# A nanobody against ACP phosphodiesterase

The surface this nanobody covers on ACP phosphodiesterase, from Actinomycetes, consists of one face of a helix, a neighbouring strand and nearby loops. All structures here are modelled, so every effect on binding is a prediction, not a measurement.

Target sequence: MTYKVAYIIGSLSSTSVNRKLVGAMIADAPQDLEFVEANFSQFPLYSPDLEADYPQVATEFKTILEEADAVLIASPEYDRSIPGGLKNAIDWMGRPWGSNPIGGKPLYVVGASVGSVGAALGQAAVRQTLSFFNPLNMTQPEMFLQANADSFGEDGRFVDAGTQAFVKSAVEAFAEFIRRHA

Starting nanobody: QVQLQESGGGLVQAGGSLRLSCAASGRTDSIQVVGWFRQAPGKEREFVAAIILSLDFPYDADSVKGRFAISRDNAKNTVYLQMNSLKPEDTAVYYCAAQLGIKSLSGGEDYDYWGQGTQVTVSS

The predicted pose of the binder on its target:
């Protein structure tokens, strides 16, 4: 049986450490997890005025989430909080009124940054924001990694075998969490 | 602002056991990882084991897997290295080290604070 995991990268940068983190998680993920990105790079800034001509990109994003069995979010920390682009995507996710593509689904929030606290406050803000949608949050293990581009090898994994072993154990825990609540 | 003090080293017969302790003091709430490294005479320092404290996640070098176990005392700022089935090649000075982030469990250059070391000698 295969479970679909929709993943969201909170940074739009082409050199995003959090995109690399998700890559490292996928590289050692259990074979019963299938990953698909829900991308928000083309979203307009949310306004109620735009709901009459609802953006197709927001519909596509929500469809990916609705069809998924679980959601993985890898977020940086901008200004000690949730990145603006990610917050904007969440604004669209809750509209029209009553929209909830993630309610009751397993959710795992992870992150990395160049700082030693590993984007912890950004992740906390993401979890707080998403509580409105009543997802099934996997709170452990917390993943607050300190990383930069040099932390990752040519195969996409962390160069440090111990860090990659931790990342593997975390995605295995997420797989078990999904199986238990599917 | 973090101080580390190793203890528990000594002389032991091959096949025997020792438990090393690493006591942390100072601003210990900032420590994310504690690791053990060792250096034998004429050799480079090598990684032995590490633990991510908040997660109780241990990681051991292949050379000691199954023989050594790293753990923490939840009531104290102390990390242990239980060393079983000791071999003469385990003879080294053992160093405790602490990292403020979770960057590299095995890379010594990423550890911010180091203890003075404790000698372990395994007789054949």
């Amino acid at each position: 049986m295969t479970y679909k995991v929709a993943y969201i990268i909170g940074s739009l940068s082409s050199t995003s450490v959090n995109r690399k983190l998700v890559g490292a998680m996928i590289a050692d993920a259990p074979q019963d997890l299938e990953f698909v990105e829900a991308n928000f790079s083309q979203f307009p800034l949310y306004s109620p005025d735009l709901e009459a001509d609802y953006p197709q990109v927001a519909t596509e994003f929500k469809t990916i989430l609705e069809e998924a069995d679980a959601v993985l979010i890898a977020s940086p920390e901008y200004d000690r909080s949730i990145p603006g682009g990610l917050k904007n995507a969440i604004d669209w996710m809750g509209r029209p009124w009553g929209s909830n593509p993630i309610g009751g689904k397993p959710l795992y929030v992870v992150g990395a940054s160049v700082g030693s606290v590993g984007a912890a406050l950004g992740q906390a803000a993401v979890r707080q924001t998403l509580s409105f949608f009543n997802p099934l949050n996997m709170t452990q293990p917390e993943m607050f990694l300190q990383a930069n581009a040099d932390s990752f090898g040519e195969d996409g994994r962390f160069v440090d075998a111990g860090t990659q072993a931790f990342v593997k154990s975390a995605v295995e825990a997420f797989a078990e969490f999904i199986r238990r609540h599917a | 602002q973090v101080q580390l003090q190793e203890s528990g080293g000594g002389l032991v017969q091959a096949g025997g056991s020792l438990r090393l302790s690493c006591a942390a003091s100072g601003r210990t709430d900032s420590i994310q990882v504690v690791g053990w490294f060792r250096q034998a005479p004429g050799k480079e320092r090598e990684f032995v084991a590490a633990i991510i404290l908040s997660l109780d996640f241990p990681y051991d070098a292949d050379s000691v897997k199954g023989r050594f176990a790293i753990s923490r005392d939840n009531a104290k700022n102390t990390v242990y290295l239980q060393m079983n089935s000791l071999k003469p090649e385990d003879t080294a000075v053992y160093y405790c080290a602490a990292q403020l982030g979770i960057k590299s469990l095995s890379g010594g250059e990423d550890y911010d604070y180091w203890g003075q070391g404790t000698q372990v000698t395994v007789s054949s």

Numbering runs sequentially along each chain, not by an antibody scheme. Every replacement is in the binder, and each design is compared with the parent sequence, the best one so far.

## CDR3 and the target's loops

What does S106T do, given that the binder's Ser106 hydrogen-bonds to the target's Asp160 through both backbone and side chain?

Result: The design scores above the start and becomes the parent sequence. Threonine keeps those bonds and also packs against Asp160, probably through its extra methyl group.

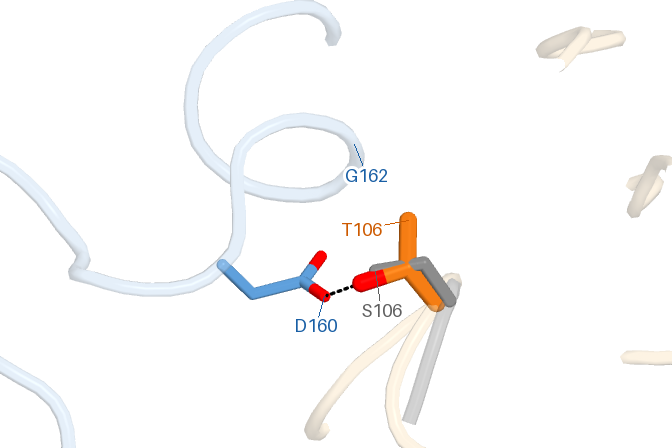
S106T beside the target's Asp160 and Gly162, with the old side chain gray, the new one orange and target residues blue. Here and below, any dashes link polar atoms that lie close in one sampled model; some don't hold up in repeat predictions, and the text doesn't count them.

How do K103V and S104A fare together? Lys103 lies against the target's Gln146, its backbone bonded to Thr163, while Ser104 touches and hydrogen-bonds to Asp160.

Result: Predicted affinity holds about level, and neither is kept. Val103 reproduces the lysine's contacts, while Ala104 touches Asp160 without a hydrogen bond.

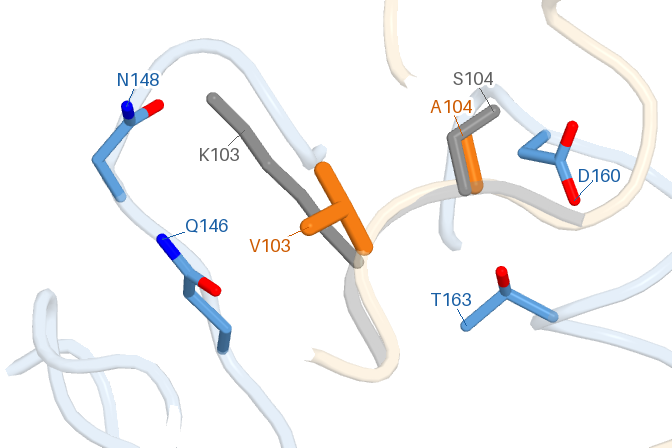
K103V and S104A with the target's Gln146, Asp160 and Thr163.

What follows from L100F, where the leucine only grazes the target's Ser116?

Result: Predicted binding is essentially unchanged, so leucine stays. The larger ring makes no closer contact, and Lys103 loses its backbone bond to the target's Thr163.

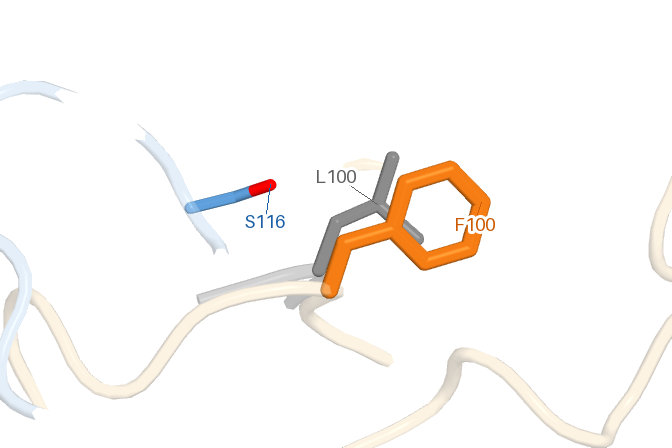
L100F near the target's Ser116.

What about S104A alone, removing the hydroxyl that bonds to the target's Asp160?

Result: This design scores far below the parent sequence. Alanine still touches Asp160 but cannot bond to it through its side chain. That loss may matter, yet it is tolerated alongside K103V, a difference the contacts do not explain.

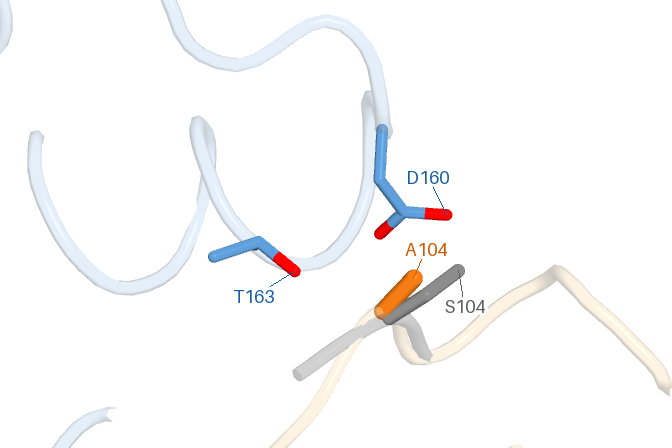
S104A with the target's Asp160 and Thr163.

## CDR2, CDR3 and the target's helix

What happens with I52F and L105V? Ile52 rests on the target's Phe166, and Leu105 covers Gly162 while its backbone bonds to Asp160.

Result: Predicted affinity falls sharply. Phe52 reaches Gly162 as well as Phe166, and Val105 keeps the leucine's contacts. Elsewhere the binder gains contacts with Pro141, Phe144 and Ser169, but Leu55 leaves Phe166 and the hold of Ser104 and Thr106 on Asp160 loosens. The loops may be shifting, though neither replacement can be singled out.

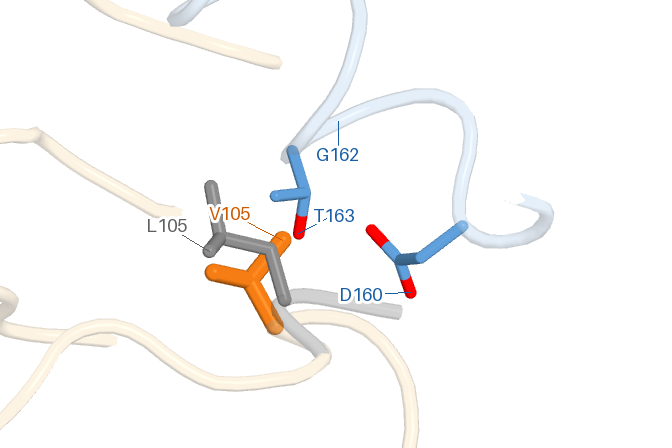
L105V with the target's Asp160, Gly162 and Thr163.

How does L55F fare, where the leucine sits against the target's Pro141 and Phe166?

Result: Predicted binding is much weaker. Phenylalanine touches the same residues, so the contacts offer no clear reason.

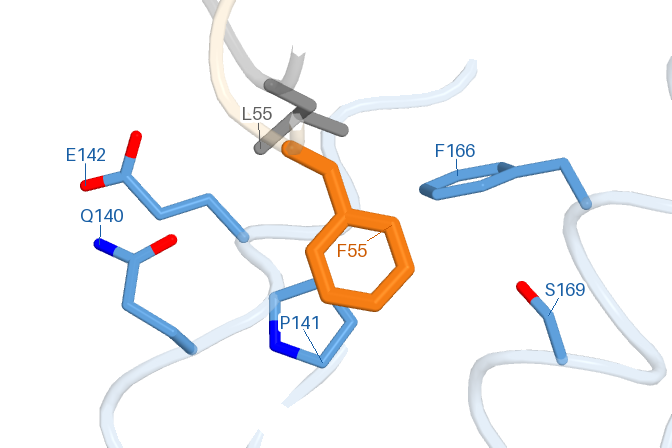
L55F with the target's Pro141, Phe166 and their neighbours.

What does F57L do to a ring that lies on the target's Ala165 and Phe166?

Result: The design scores far below the parent sequence, and the complex can no longer be modelled with confidence. A broad, flat ring plausibly covers this helix face in a way that leucine cannot.

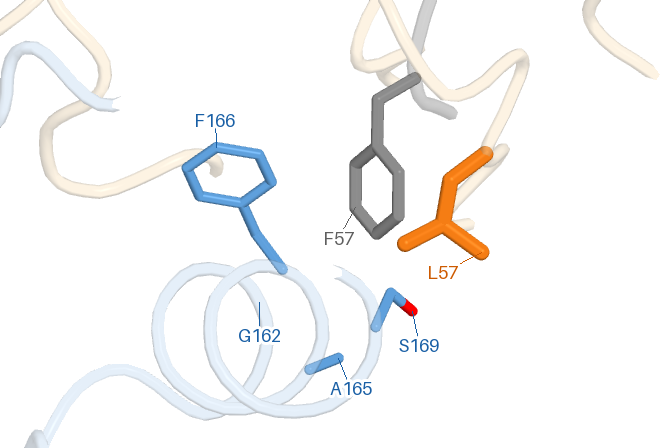
F57L with the target's Gly162, Ala165, Phe166 and Ser169.

And L55Y, in place of the leucine that contacts the target's Pro141 and Phe166?

Result: There is little change in predicted affinity, and it is not kept. Tyrosine holds both partners, while the binder's Phe57 gains contact with Ser169. Since tyrosine is tolerated, bulk alone cannot explain the result with phenylalanine; its hydroxyl may suit the polar surroundings.

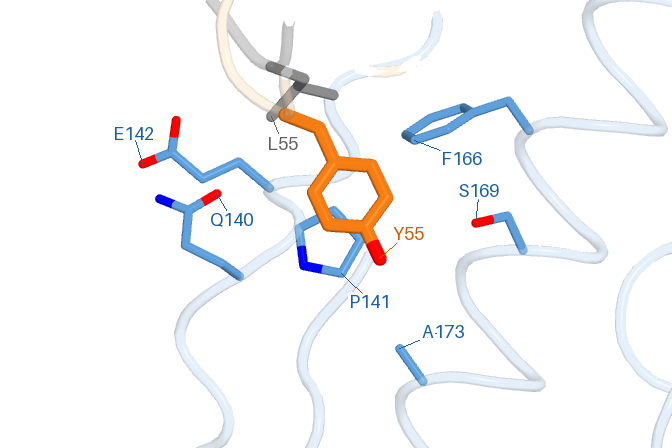
L55Y with the target's Gln140, Pro141, Glu142 and Phe166.

What comes of L55S with P58T? Leu55 meets the target's Pro141 and Phe166, whereas Pro58 has no lasting target contact.

Result: Predicted affinity rises, and this design becomes the parent sequence. Ser55 only brushes the leucine's partners, Thr58 makes no steady contact, and Phe57 extends to the target's Ser169. A polar residue at 55 or a freer backbone at 58 might help the loop settle, but their effects are not separated.

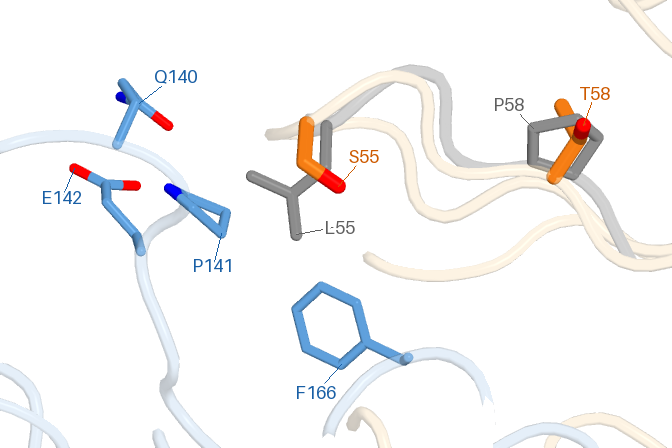
L55S and P58T with the target's Gln140, Pro141, Glu142 and Phe166.

How do S55F and I102H fare? Ser55 skims the target's Pro141 and Phe166, while Ile102 rests on Leu145 and pairs backbone to backbone with Gln146.

Result: Predicted binding is weaker. Phe55 packs against Pro141 and Phe166. His102 keeps the isoleucine's contacts, reaches Phe166 and bonds to Thr163, while Ser104 loses its bond to Asp160. The earlier result with Phe55 makes it a suspect, though histidine may contribute.

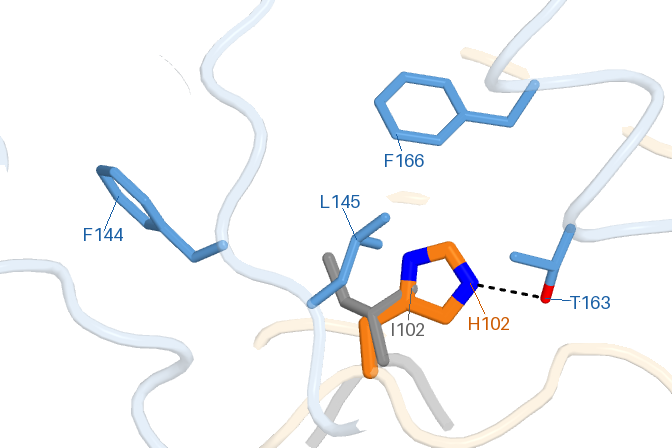
I102H with the target's Phe144, Leu145, Thr163 and Phe166.

## From the Ser116 loop across to the helix

What is the effect of Q32N in CDR1, where the glutamine hydrogen-bonds to the backbone of the target's Ser116?

Result: The design scores about level with the parent sequence, which stands. Asparagine, a carbon shorter, hardly reaches Ser116, suggesting that this bond contributes little.

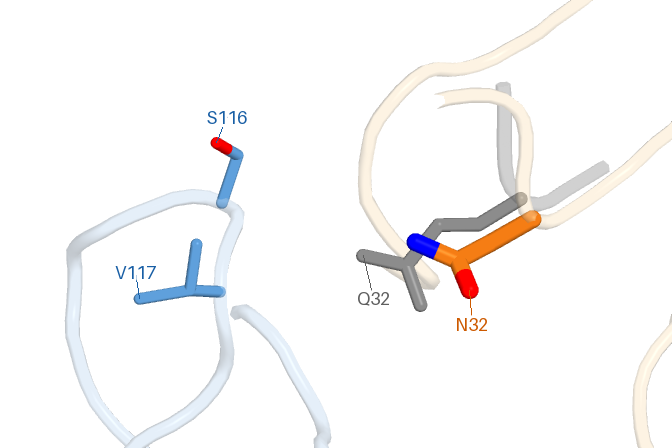
Q32N near the target's Ser116 and Val117.

What do L105I and T106Y do? Both original residues bond to the target's Asp160; Leu105 also covers Gly162, and Thr106 packs against Asp160.

Result: Predicted affinity falls steeply, and no reliable binding pose emerges. Isoleucine branches close to the backbone and tyrosine is far larger than threonine, so either could disturb the fit around Asp160.

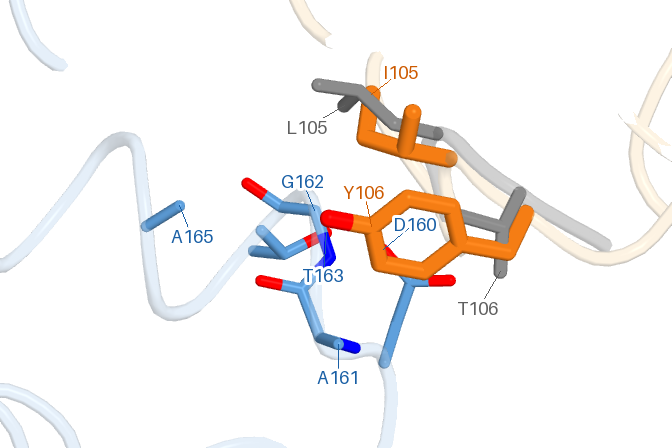
L105I and T106Y laid onto the earlier design's pose, near the target's Asp160, Gly162 and Thr163.

What about D29S, S104A and D110S together? Neither aspartate touches the target consistently, while Ser104 contacts and bonds to its Asp160.

Result: The design scores below the parent sequence. The new serines make no steady contact, Ala104 keeps only the packing, and Leu105 gains packing and a backbone bond with the target's Thr163. S104A may be responsible, but removing the negative charges could also matter.

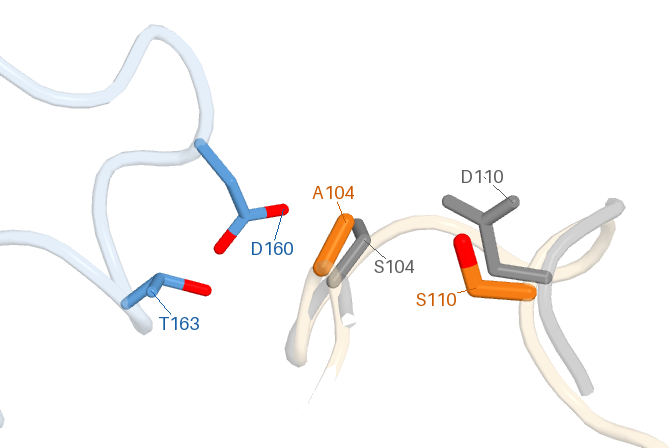
S104A and D110S with the target's Asp160 and Thr163.

How does Y59L fare, where the tyrosine spreads over the target's Ala161, Gly162 and Ala165?

Result: Much weaker binding is predicted. Leucine only grazes Gly162, and Thr106 stops packing against Asp160. These small helix residues leave a flat surface that an aromatic ring probably covers better.

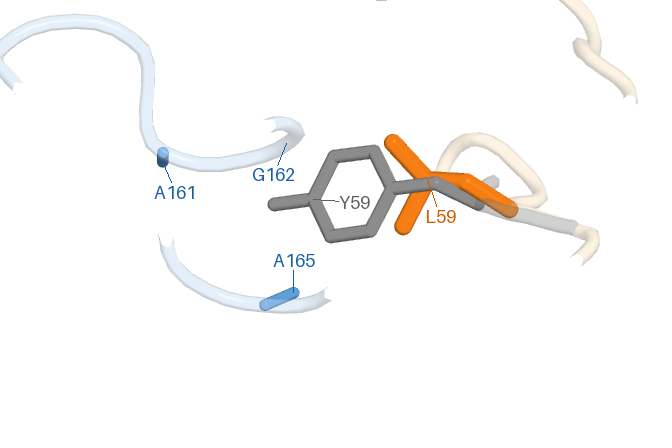
Y59L with the target's Ala161, Gly162 and Ala165.

What does G101S do at a glycine that lightly touches the target's Ser116 and Gln146?

Result: Predicted affinity hardly moves, so glycine stays. Serine packs against Ser116 and bonds to its backbone and to Gln146. Leu105 gains a backbone bond to Thr163, while Ser104 loses its bond to Asp160. The new bonds may do little more than replace bonds to water.

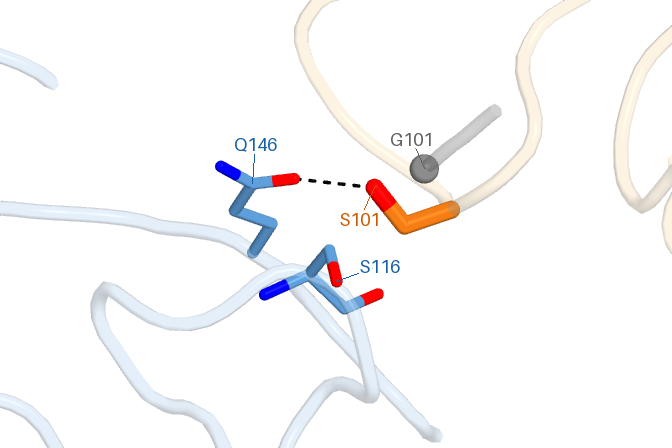
G101S with the target's Ser116 and Gln146.

What follows from F57M, I102T and K103V? Phe57 covers the target's Ala165, Phe166 and Ser169; Ile102 rests on Leu145 and pairs with the Gln146 backbone; Lys103 lies against Gln146.

Result: This design scores far below the parent sequence. Met57 loses Ser169, while Thr102 and Val103 keep their predecessors' contacts. Losing the ring fits the result with F57L, though a more polar residue against Leu145 could also be costly.

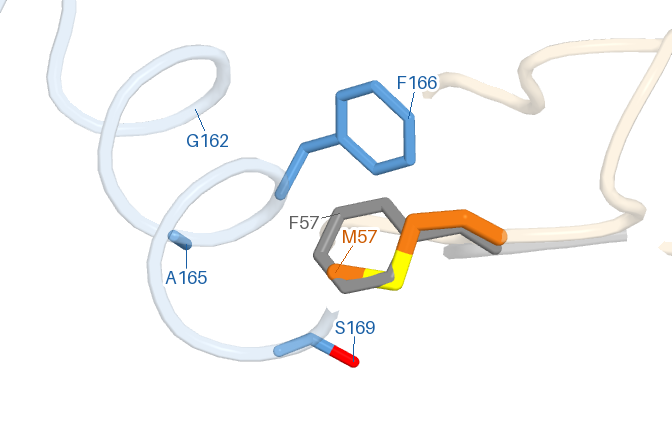
F57M with the target's Gly162, Ala165, Phe166 and Ser169.

How do Q32K, L100I and G107Q fare? Gln32 bonds to the backbone of the target's Ser116, Leu100 grazes that residue, and Gly107 brushes Asp160.

Result: Predicted binding is stronger, making this the parent sequence. Lys32 keeps the bond, Ile100 packs against Ser116, and Gln107 remains in light contact with Asp160. Closer packing or added positive charge may help, but no replacement is tested alone. Ser104 loses its bond to Asp160, so that bond appears dispensable here.

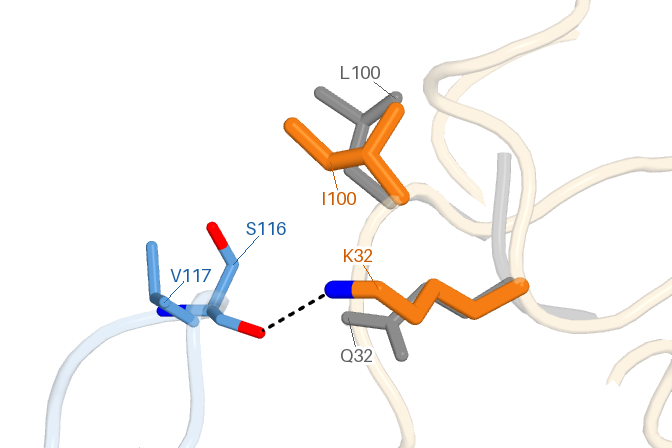
Q32K and L100I with the target's Ser116 and Val117.

What happens with I100V, L105S and T106S? Ile100 rests on the target's Ser116, Leu105 covers Gly162 and bonds to Asp160, and Thr106 both packs against and bonds to Asp160.

Result: Predicted affinity falls a long way. Val100 scarcely reaches Ser116, Ser105 keeps its backbone bond but uncovers Gly162, and Ser106 retains only its side-chain bond to Asp160. All the side chains shrink, so lost packing is a likely cause.

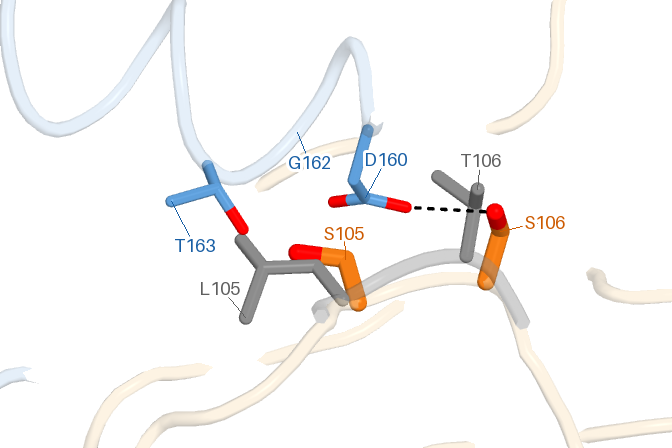
L105S and T106S with the target's Asp160, Gly162 and Thr163.

## What this target wants

The best design carries Q32K, L55S, P58T, L100I, S106T and G107Q. It scores far above the start, and its interface is modelled with confidence.

Final nanobody: QVQLQESGGGLVQAGGSLRLSCAASGRTDSIKVVGWFRQAPGKEREFVAAIILSSDFTYDADSVKGRFAISRDNAKNTVYLQMNSLKPEDTAVYYCAAQIGIKSLTQGEDYDYWGQGTQVTVSS

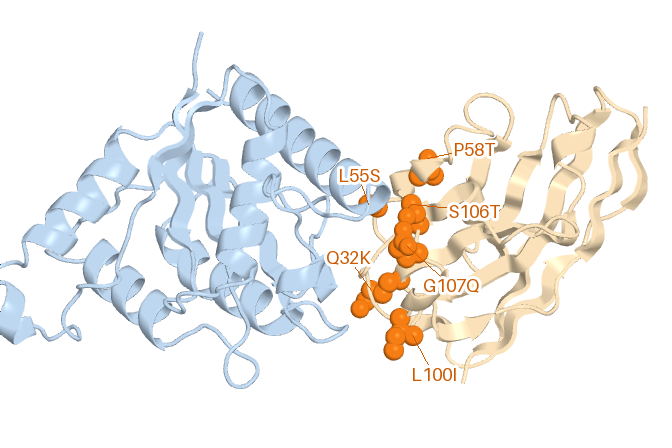
The final complex, with the target pale blue, the binder pale orange and side chains that differ from the start as orange spheres.

On the target's helix, the predictions favor aromatic rings from the binder: Phe57 over Ala165, Phe166 and Ser169, and Tyr59 over Ala161, Gly162 and Ala165. Ile52 adds hydrophobic packing on Phe166. Along the strand, the binder's Ile102 rests on Leu145 and pairs with the Gln146 backbone.

Around the target's Asp160, they favor the binder's Thr106, which combines hydrogen bonding with packing, beside Leu105 and Ser104. Every design replacing Leu105 scores far lower, though always with other replacements present. Near the target's Ser116, the binder's Lys32 and Ile100 are favored as part of a group with Gln107, as is Ser55 together with Thr58 in CDR2.

The predictions argue against leucine at binder positions 57 and 59, phenylalanine at 55 and, in most backgrounds tried, alanine at 104. They also show that extra hydrogen bonds or larger side chains do not by themselves raise predicted affinity.